The site on UPF0125 protein F4X98_04180, from Gammaproteobacteria, posed a problem of mixed chemistry. Small nonpolar side chains and exposed backbone lay beside acidic and basic residues, so a binder had to cover greasy surface without burying polar groups that lacked a partner. The binder was a nanobody, numbered here sequentially along its chain. Every structure and outcome below was a computed prediction, not a measurement.

Target sequence: MKIELVHTDADGTRTACVDVPVGTTVADAVAVSRFAGKGAAAFAVYGRPVRHDRILEEGDRVELLSELLVDPKDARRMRAVHQGSGKETPMKRGAK

Starting nanobody: QVQLVESGGGLVQAGGSLRLSCAASGFTLSNYSNHWYRQAPGKEREWVAAIFAIRGLIHYADSVKGRFTISRDNAKNTVYLQMNSLKPEDTAVYYCNVLRVISDYSITRYWGQGTQVTVSS

Co-folded model of the target and the binder:
């Protein structure tokens, strides 16, 4: 199963393609790629945030998002799922 | 205390074999995806082989397929990498890594200290 990975940081955008077994999760597909160990703040598939344990499908494109590039609305939703609502982070103010 | 300890590295001639071990303590290996990585001097770390937590799927990098075999002994809480038909380009520090997804933002990941493998011509 072929999965495309895209990593964007301050230095630009890089892509990789991995061939993984059917049933591979987002987290494991990233782990087998050259992007393993990158400090991604979130993962997205087709522009929508996904859980790290999302089962991938043939031809899926996984976006590795840094904290600086995550939409504040999506970042707030992800934090609420993990820890519940709390004080807002600078990331919400830095969405510009 | 959580630990991963690699062993079995060494110096071997091209065409030879080595078996690496990664013994885990403080957690159960089979609850995690178990990965081997390697890093040669001056290069970025590259992925080698895995046993995924989901359904125990086994996967290899193309550069090692047919030469390397990953396995796990749950009774010993140890993962192995059998390396056959070794080439000089397999020379690297080999690292054991485990990964488990807890939530959208939370991955538990542990690294071993690494074990040196040197393959001479």
């Amino acid at each position: 199963m072929k999965i495309e990975l895209v990593h964007t940081d301050a230095d630009g955008t890089r892509t990789a393609c991995v061939d993984v077994p059917v049933g591979t999760t987002v987290a494991d597909a990233v782990a087998v790629s050259r992007f393993a160990g990158k400090g991604a703040a979130a993962f997205a598939v087709y522009g929508r945030p996904v859980r790290h344990d999302r089962i991938l499908e043939e031809g899926d494109r996984v976006e590795l998002l840094s904290e600086l590039l995550v939409d504040p609305k999506d970042a707030r939703r992800m934090r609420a799922v993990h820890q519940g609502s709390g004080k807002e982070t600078p990331m919400k103010r830095g969405a510009k | 205390q959580v630990q991963l300890v690699e062993s079995g590295g060494g110096l071997v001639q091209a065409g030879g074999s080595l078996r690496l071990s990664c013994a885990a303590s403080g957690f159960t290996l089979s609850n995690y995806s178990n990965h081997w990585y390697r890093q040669a001097p001056g290069k970025e770390r590259e992925w080698v082989a895995a046993i995924f937590a989901i359904r125990g799927l086994i996967h290899y990098a193309d550069s090692v397929k047919g030469r390397f075999t990953i396995s796990r002994d749950n009774a010993k809480n140890t993962v192995y990498l059998q390396m056959n038909s070794l080439k000089p380009e397999d020379t690297a520090v080999y690292y054991c890594n485990v990964l488990r997804v807890i939530s959208d933002y939370s991955i538990t990941r542990y690294w071993g200290q690494g074990t040196q493998v040197t393959v001479s011509s």

## Variant 1: L57M, I58L, D104Y, T108S

In CDR2, Leu57 lay against target Pro21 and Gly23, and Ile58 grazed that proline. In CDR3, Asp104 formed a salt bridge with target Arg51, while Thr108 had no consistent partner. The variant ranked better and became the working design.

Tyr104 packed against target Arg51 and made a backbone hydrogen bond with target His52. Met57 and Leu58 kept the old contacts, Ser108 brushed target Met91, and the shifted pose cost binder His35 its hydrogen bond to target Asp28. The tyrosine may have more than repaid the lost salt bridge, but no substitution was isolated.

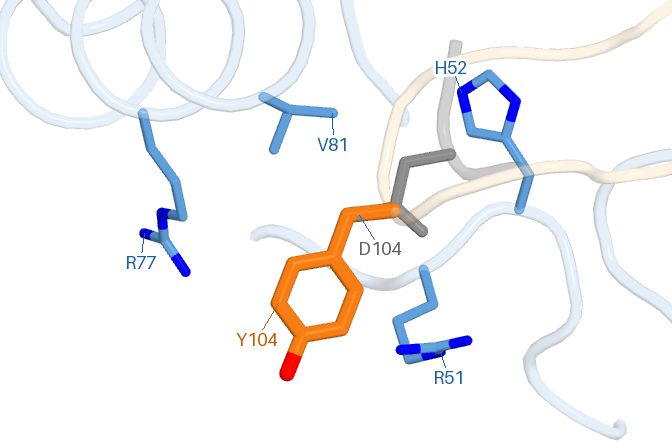
D104Y, with the old side chain gray, the new one orange, and target Arg51, His52, Arg77 and Val81 blue. These views use one predicted model apiece and draw its polar contacts as dashes; some don't hold up in repeat predictions, and the text doesn't count them.

## Variant 2: L99V, R109G

Binder Leu99, in CDR3, rested on target Ala27 and Asp28, and Arg109 hydrogen-bonded to the backbone of target Ala36. Predicted binding was weaker, and the pair was dropped. No reliable pose emerged, though shortening both side chains plausibly loosened the loop's hold.

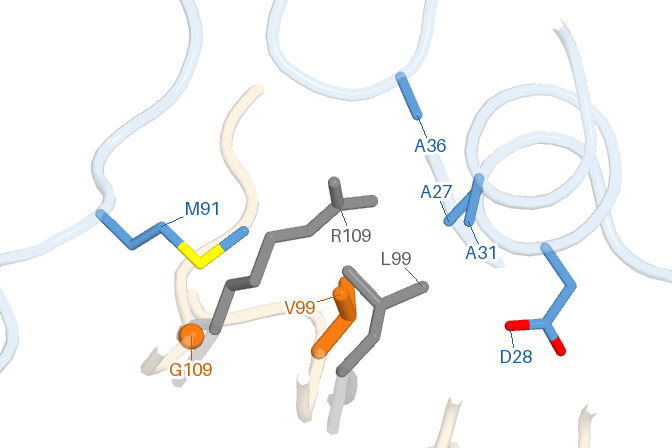
R109G and L99V near target Ala27, Asp28, Ala31 and Ala36.

## Variant 3: R55Q, S103R

Neither Arg55 in CDR2 nor Ser103 in CDR3 touched the target consistently. The variant ranked about level, so the working design stood. Gln55 remained free, Arg103 skimmed target His82, and a shift brought binder Tyr105 onto target Val50 and Arg51. These extra contacts apparently offered little net benefit.

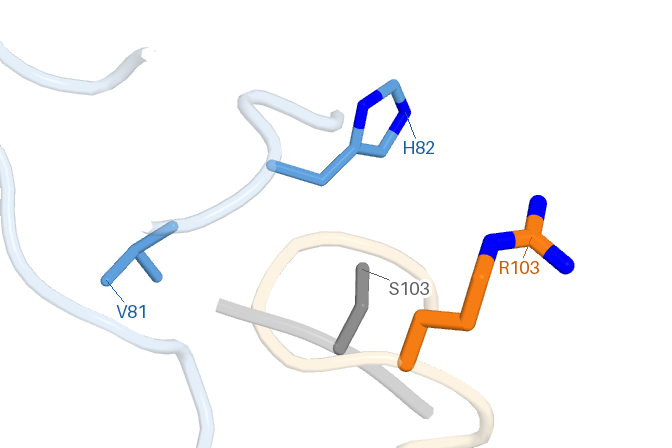
S103R beside target Val81 and His82.

## Variant 4: Y105W

Tyr105 in CDR3 leaned on target Met78. With tryptophan there, predicted affinity was essentially unchanged, and tyrosine was retained. The larger ring reached target Pro49 as well as Met78 in a shifted pose, suggesting room for bulk but little reward for it.

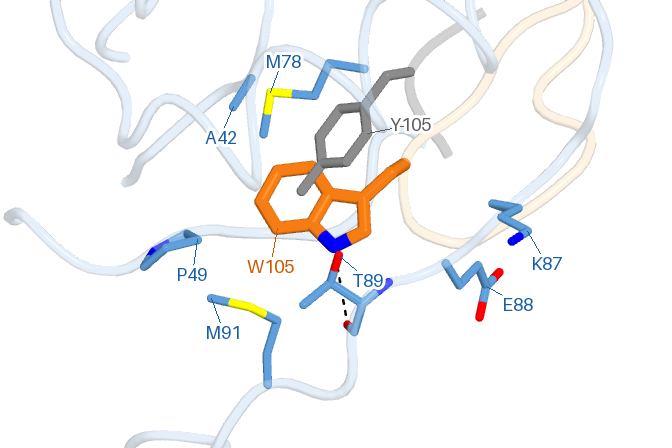
Y105W among target residues including Pro49 and Met78.

## Variant 5: I54L, R109F

Ile54 in CDR2 lightly touched target Gly23 and Ile55, while binder Arg109 bonded to the backbone of target Ala36. This pair came out ahead in the prediction and was carried forward.

Leu54 made the same faint contacts, but Phe109 covered target Ala31, Ala36 and Gly37. Such small residues leave a shallow surface that probably suited a flat ring, although the substitutions were not separated. As the pose moved, binder His35 regained its bond to target Asp28 and, with Leu99, settled on target Ala31. Binder Met57 and Val101 left target Pro21 and Asp53, respectively.

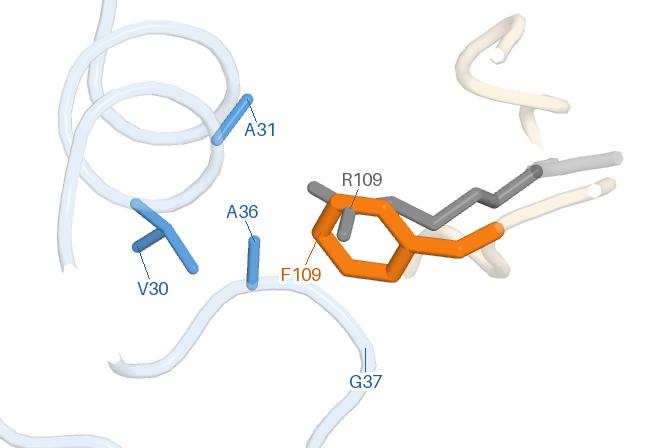
R109F by target Ala31, Ala36 and Gly37, with the old binder laid onto the new pose.

## Variant 6: M57L, F109T

Binder Met57 sat against target Gly23, and Phe109 covered the target's alanine and glycine patch. The variant ranked far worse and was discarded. Leu57 still reached target Gly23, but Thr109 only grazed target Lys87, and binder Leu99 and Ile107 lost packing along the target helix carrying Asp28. Threonine was probably too small to replace the ring.

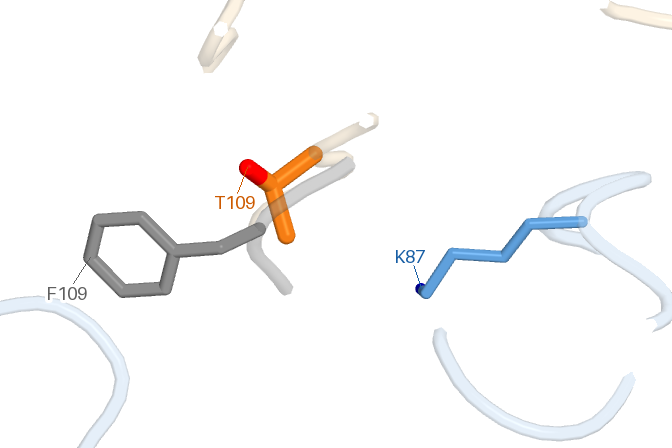
F109T and target Lys87, with the old binder laid onto the new pose.

## Variant 7: L99R, Y110M

Binder Leu99 nestled against target Ala27, Asp28 and Ala31, whereas Tyr110 had no stable contact. Predicted affinity was far lower, and neither substitution was kept. The complex could not be modelled confidently. Despite the nearby aspartate, a long, charged arginine may have fitted poorly against the two alanines.

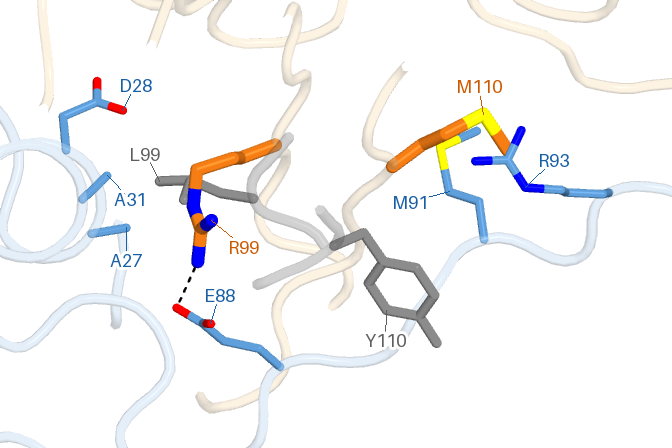
L99R and Y110M with target Ala27, Asp28, Ala31 and Met91.

## Variant 8: R100L, F109K

Arg100 in CDR3 brushed target Met91 and Lys92, and Phe109 lay across target Ala31, Ala36 and Gly37. The variant came out behind in the prediction, leaving the working design unchanged. Leu100 found no regular partner. Lys109 packed on target Ala36 and bonded to its backbone, which seemingly did not replace the ring's broader coverage.

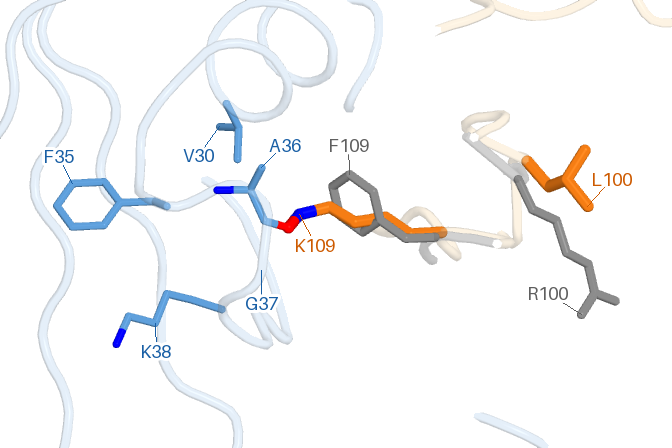
F109K and R100L with target Ala36, Gly37 and Lys38, the old binder overlaid on the new pose.

## Variant 9: V101I, F109S

Val101 in CDR3 contacted target His52, and Phe109 still occupied its shallow patch. Predicted binding was much weaker, so both were retained. In the shifted pose Ile101 added target Asp53, but Ser109 made no lasting contact. As with threonine, losing the ring was the likelier cause.

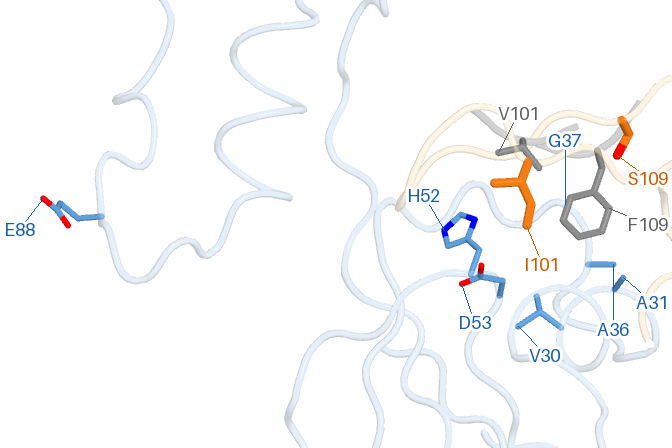
F109S and V101I with target Ala31, Ala36, Gly37, His52 and Asp53.

## Variant 10: S33F, V101L

Ser33 in CDR1 hydrogen-bonded to target Asp28, while binder Val101 met target His52. The pair ranked far worse and was set aside. There was no trustworthy pose to inspect, but phenylalanine lacks serine's hydroxyl and could have crowded the carboxylate.

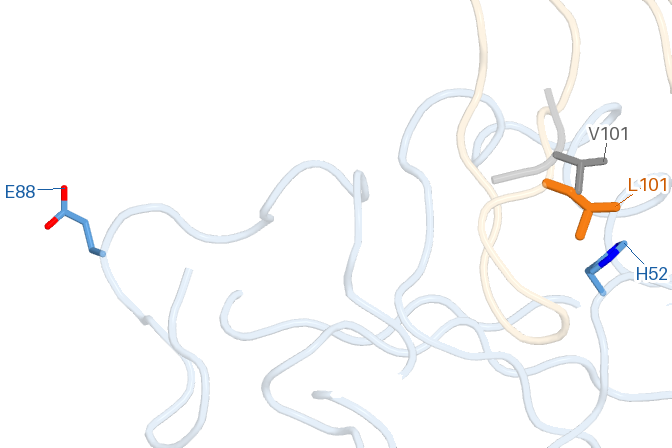
V101L with target His52 and Glu88.

## Variant 11: S33R, R100F

These substitutions replaced binder Ser33, the partner of target Asp28, and binder Arg100, which just reached target Met91 and Lys92. The variant fell far behind in the prediction and was not adopted. Its placement was uncertain. Arginine can pair with aspartate, but may have been too long for a space that held serine.

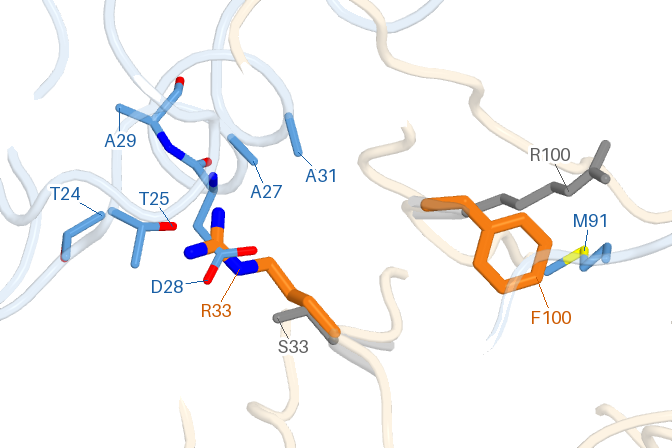
S33R and R100F laid onto the earlier design's pose, with target Thr24, Asp28, Ala31 and Met91.

## Variant 12: R100F

Binder Arg100, with its faint contacts to target Met91 and Lys92, was now replaced alone. Predicted affinity was higher, and this became the working design. The pose shifted, placing Phe100 on target Met78 and binder Ile102 on target Asp74 and Met78, while binder Tyr105 left that methionine. An uncharged, hydrophobic side chain probably suited these surroundings better than arginine. The result also implicated S33R in the previous loss.

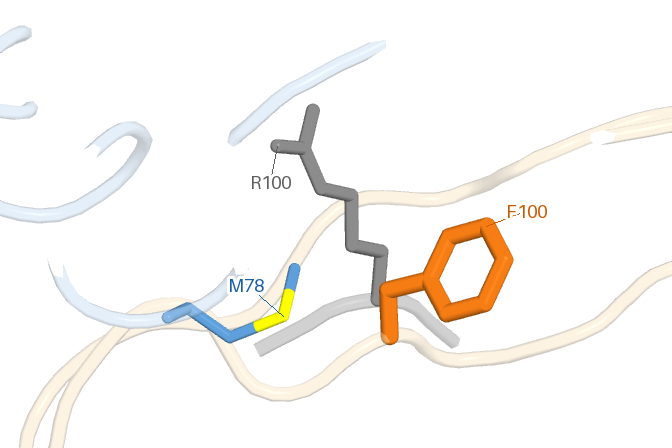
R100F and target Met78, with the old binder laid onto the new pose.

## Variant 13: H35W, Y105V

His35 in CDR1 bonded to target Asp28 and touched Ala31, and binder Tyr105 now lay on target Val50 and Arg51. Much weaker predicted binding ruled the pair out. With no dependable pose, either crowding near the aspartate or loss of the tyrosine's packing could have been responsible.

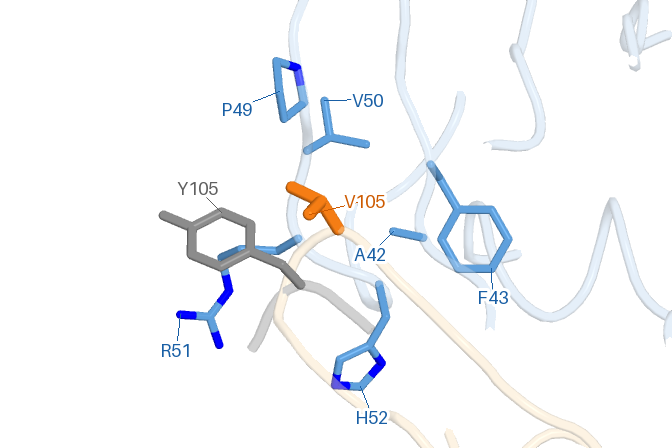
Y105V laid onto the earlier design's pose, near target Pro49, Val50 and Arg51.

## Variant 14: F52P, Y104D

Phe52 in CDR2 spanned target Pro21, Thr24, Asp28 and Val32, while binder Tyr104 engaged target Arg51 and His52. The variant ranked far worse, and both rings stayed. The pose was unresolved. Proline removed a broad packing surface and may have distorted the backbone, and the return to aspartate could have added to the cost.

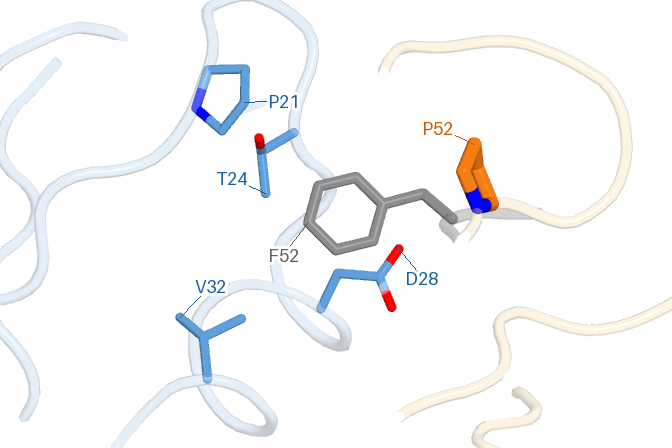
F52P laid onto the earlier design's pose, among target Pro21, Thr24, Asp28 and Val32.

## Variant 15: S33H, S103T, Y105D, S106L

Binder Ser33 bonded to target Asp28, and Tyr105 rested on target Val50 and Arg51. Ser103 and Ser106 in CDR3 made glancing contacts, including target His52 and Asp74. Predicted affinity dropped sharply, and nothing was carried forward. No reliable structure explained the loss, though it echoed the earlier enlargements of Ser33.

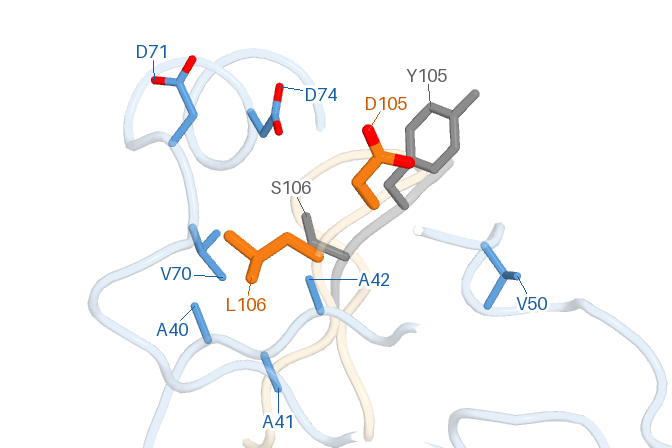
Y105D and S106L laid onto the earlier design's pose, near target Ala41, Ala42, Val50 and Asp74.

## Variant 16: F100L, V101I

Binder Phe100 lay against target Met78, and Val101 against target His52. The prediction was roughly a tie, so the working design remained. Ile101 kept the histidine contact, Leu100 had no steady partner, and binder Ile102 lost target Asp74 and Met78. Unless Ile101 compensated, this suggested that removing Arg100 had mattered more than packing on the methionine.

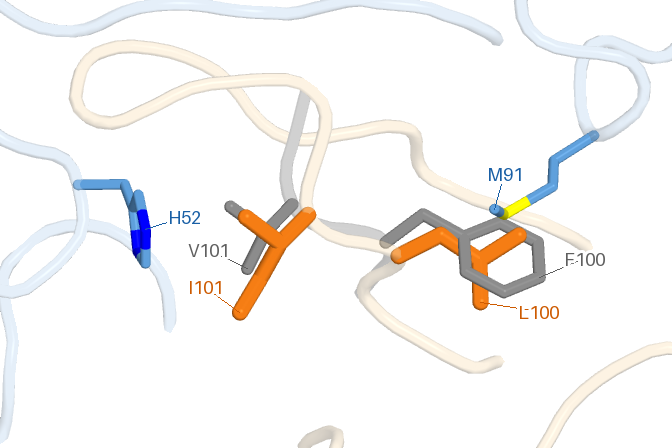
V101I and F100L with target His52 and Met91, the old binder overlaid on the new pose.

## Variant 17: F52W, F100R, S103D, Y105F

Binder Phe52 covered target Pro21, Thr24, Asp28 and Val32, and Phe100 met target Met78. Binder Ser103 grazed target His52, Asp74 and Arg77, while Tyr105 contacted target Val50 and Arg51. The set came out far behind in the prediction and was rejected. It gave no clear pose. Restoring Arg100 reversed an earlier gain, and tryptophan's bulk or an acid near target Asp74 may also have hurt.

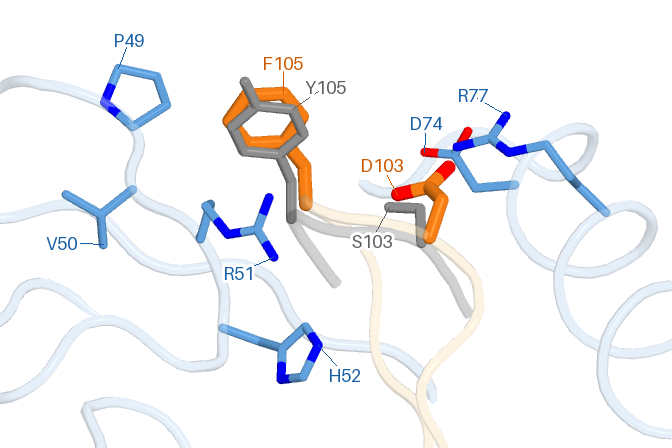
Y105F and S103D laid onto the earlier design's pose, near target Val50, Arg51, Asp74 and Arg77.

## Variant 18: L54R, F109Y

Binder Leu54 only skimmed target Gly23, Thr25 and Ile55. Phe109 covered its usual patch and by now shared a backbone hydrogen bond with target Gly39. Predicted binding was stronger, and both substitutions entered the working design.

Arg54 packed against target Gly23 and Ile55 and hydrogen-bonded to the glycine's backbone. Tyr109 preserved the phenylalanine's contacts and extended to target Ala41. Either the arginine's polar reach or the slightly longer aromatic side chain could have supplied the gain.

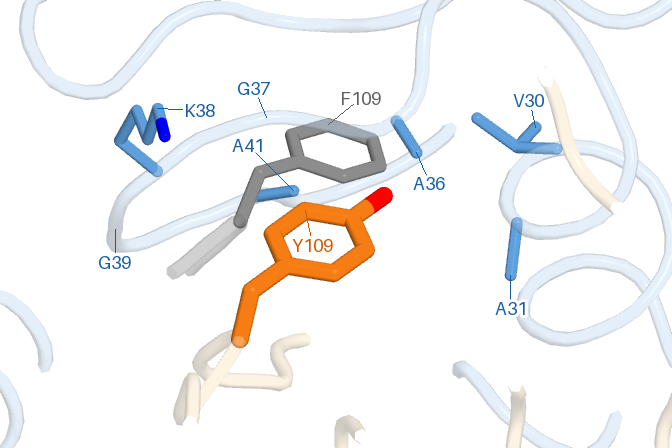
F109Y with target Ala31, Ala36, Gly37, Gly39 and Ala41.

## Variant 19: N31S, S33L, F100W, Y109F

In CDR1, Asn31 touched target Lys92 and Ser33 bonded to target Asp28. In CDR3, Phe100 now rested on target Val81, and Tyr109 covered the shallow patch. The variant ranked far worse and was dropped. Without a credible pose the cause remained open, but every variant that replaced Ser33 had fared similarly.

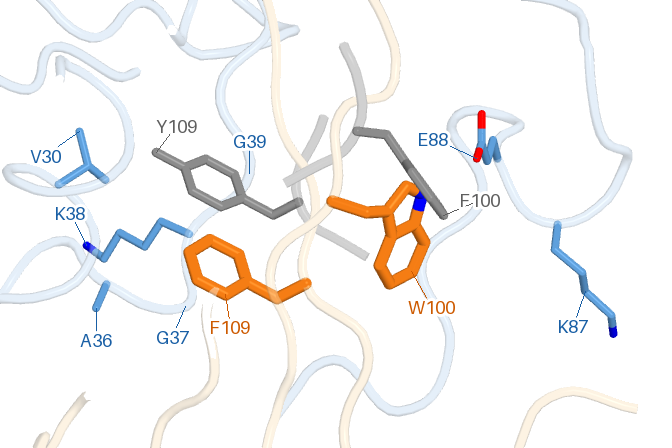
Y109F and F100W with target Ala36, Gly37, Gly39, Lys87 and Glu88.

## The resulting design

Variant 18 was the best overall and ranked far better than the start, with a confidently predicted interface. It carried I54R, L57M, I58L, R100F, D104Y, T108S and R109Y.

Final sequence: QVQLVESGGGLVQAGGSLRLSCAASGFTLSNYSNHWYRQAPGKEREWVAAIFARRGMLHYADSVKGRFTISRDNAKNTVYLQMNSLKPEDTAVYYCNVLFVISYYSISYYWGQGTQVTVSS

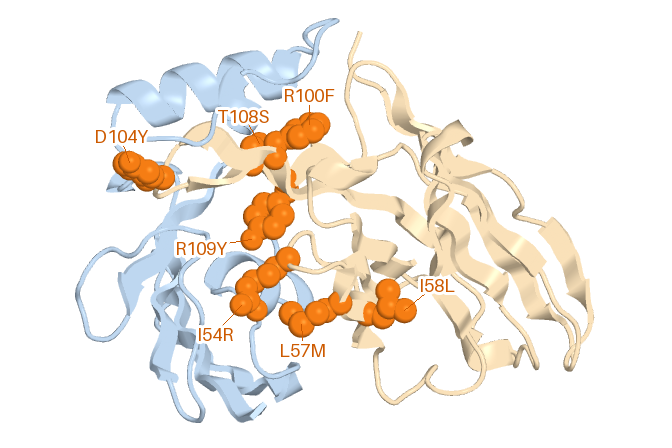
The final complex, with the target pale blue, the binder pale orange and the side chains that differ from the start as orange spheres.

## What the predictions favored

The predictions favored a close fit around the target helix bearing Asp28. Binder Ser33 and His35 supplied hydrogen bonds to that acid, flanked by hydrophobic Phe52 and Leu99. Every variant that altered one of these ranked worse, although each carried other substitutions too.

Beside this core, they favored an aromatic ring at binder position 109, over target Ala31, Ala36 and Gly37, and a hydrophobic residue at binder position 100, where phenylalanine gave the only gain traced to a single substitution. Binder Tyr104 against target Arg51 and binder Arg54 at the backbone of target Gly23 belonged to favorable combinations.

The binder changes to avoid, on these predictions, were bulk at 33 or 35, proline or tryptophan at 52, a shorter or charged residue at 99, arginine at 100, and small polar or basic residues at 109.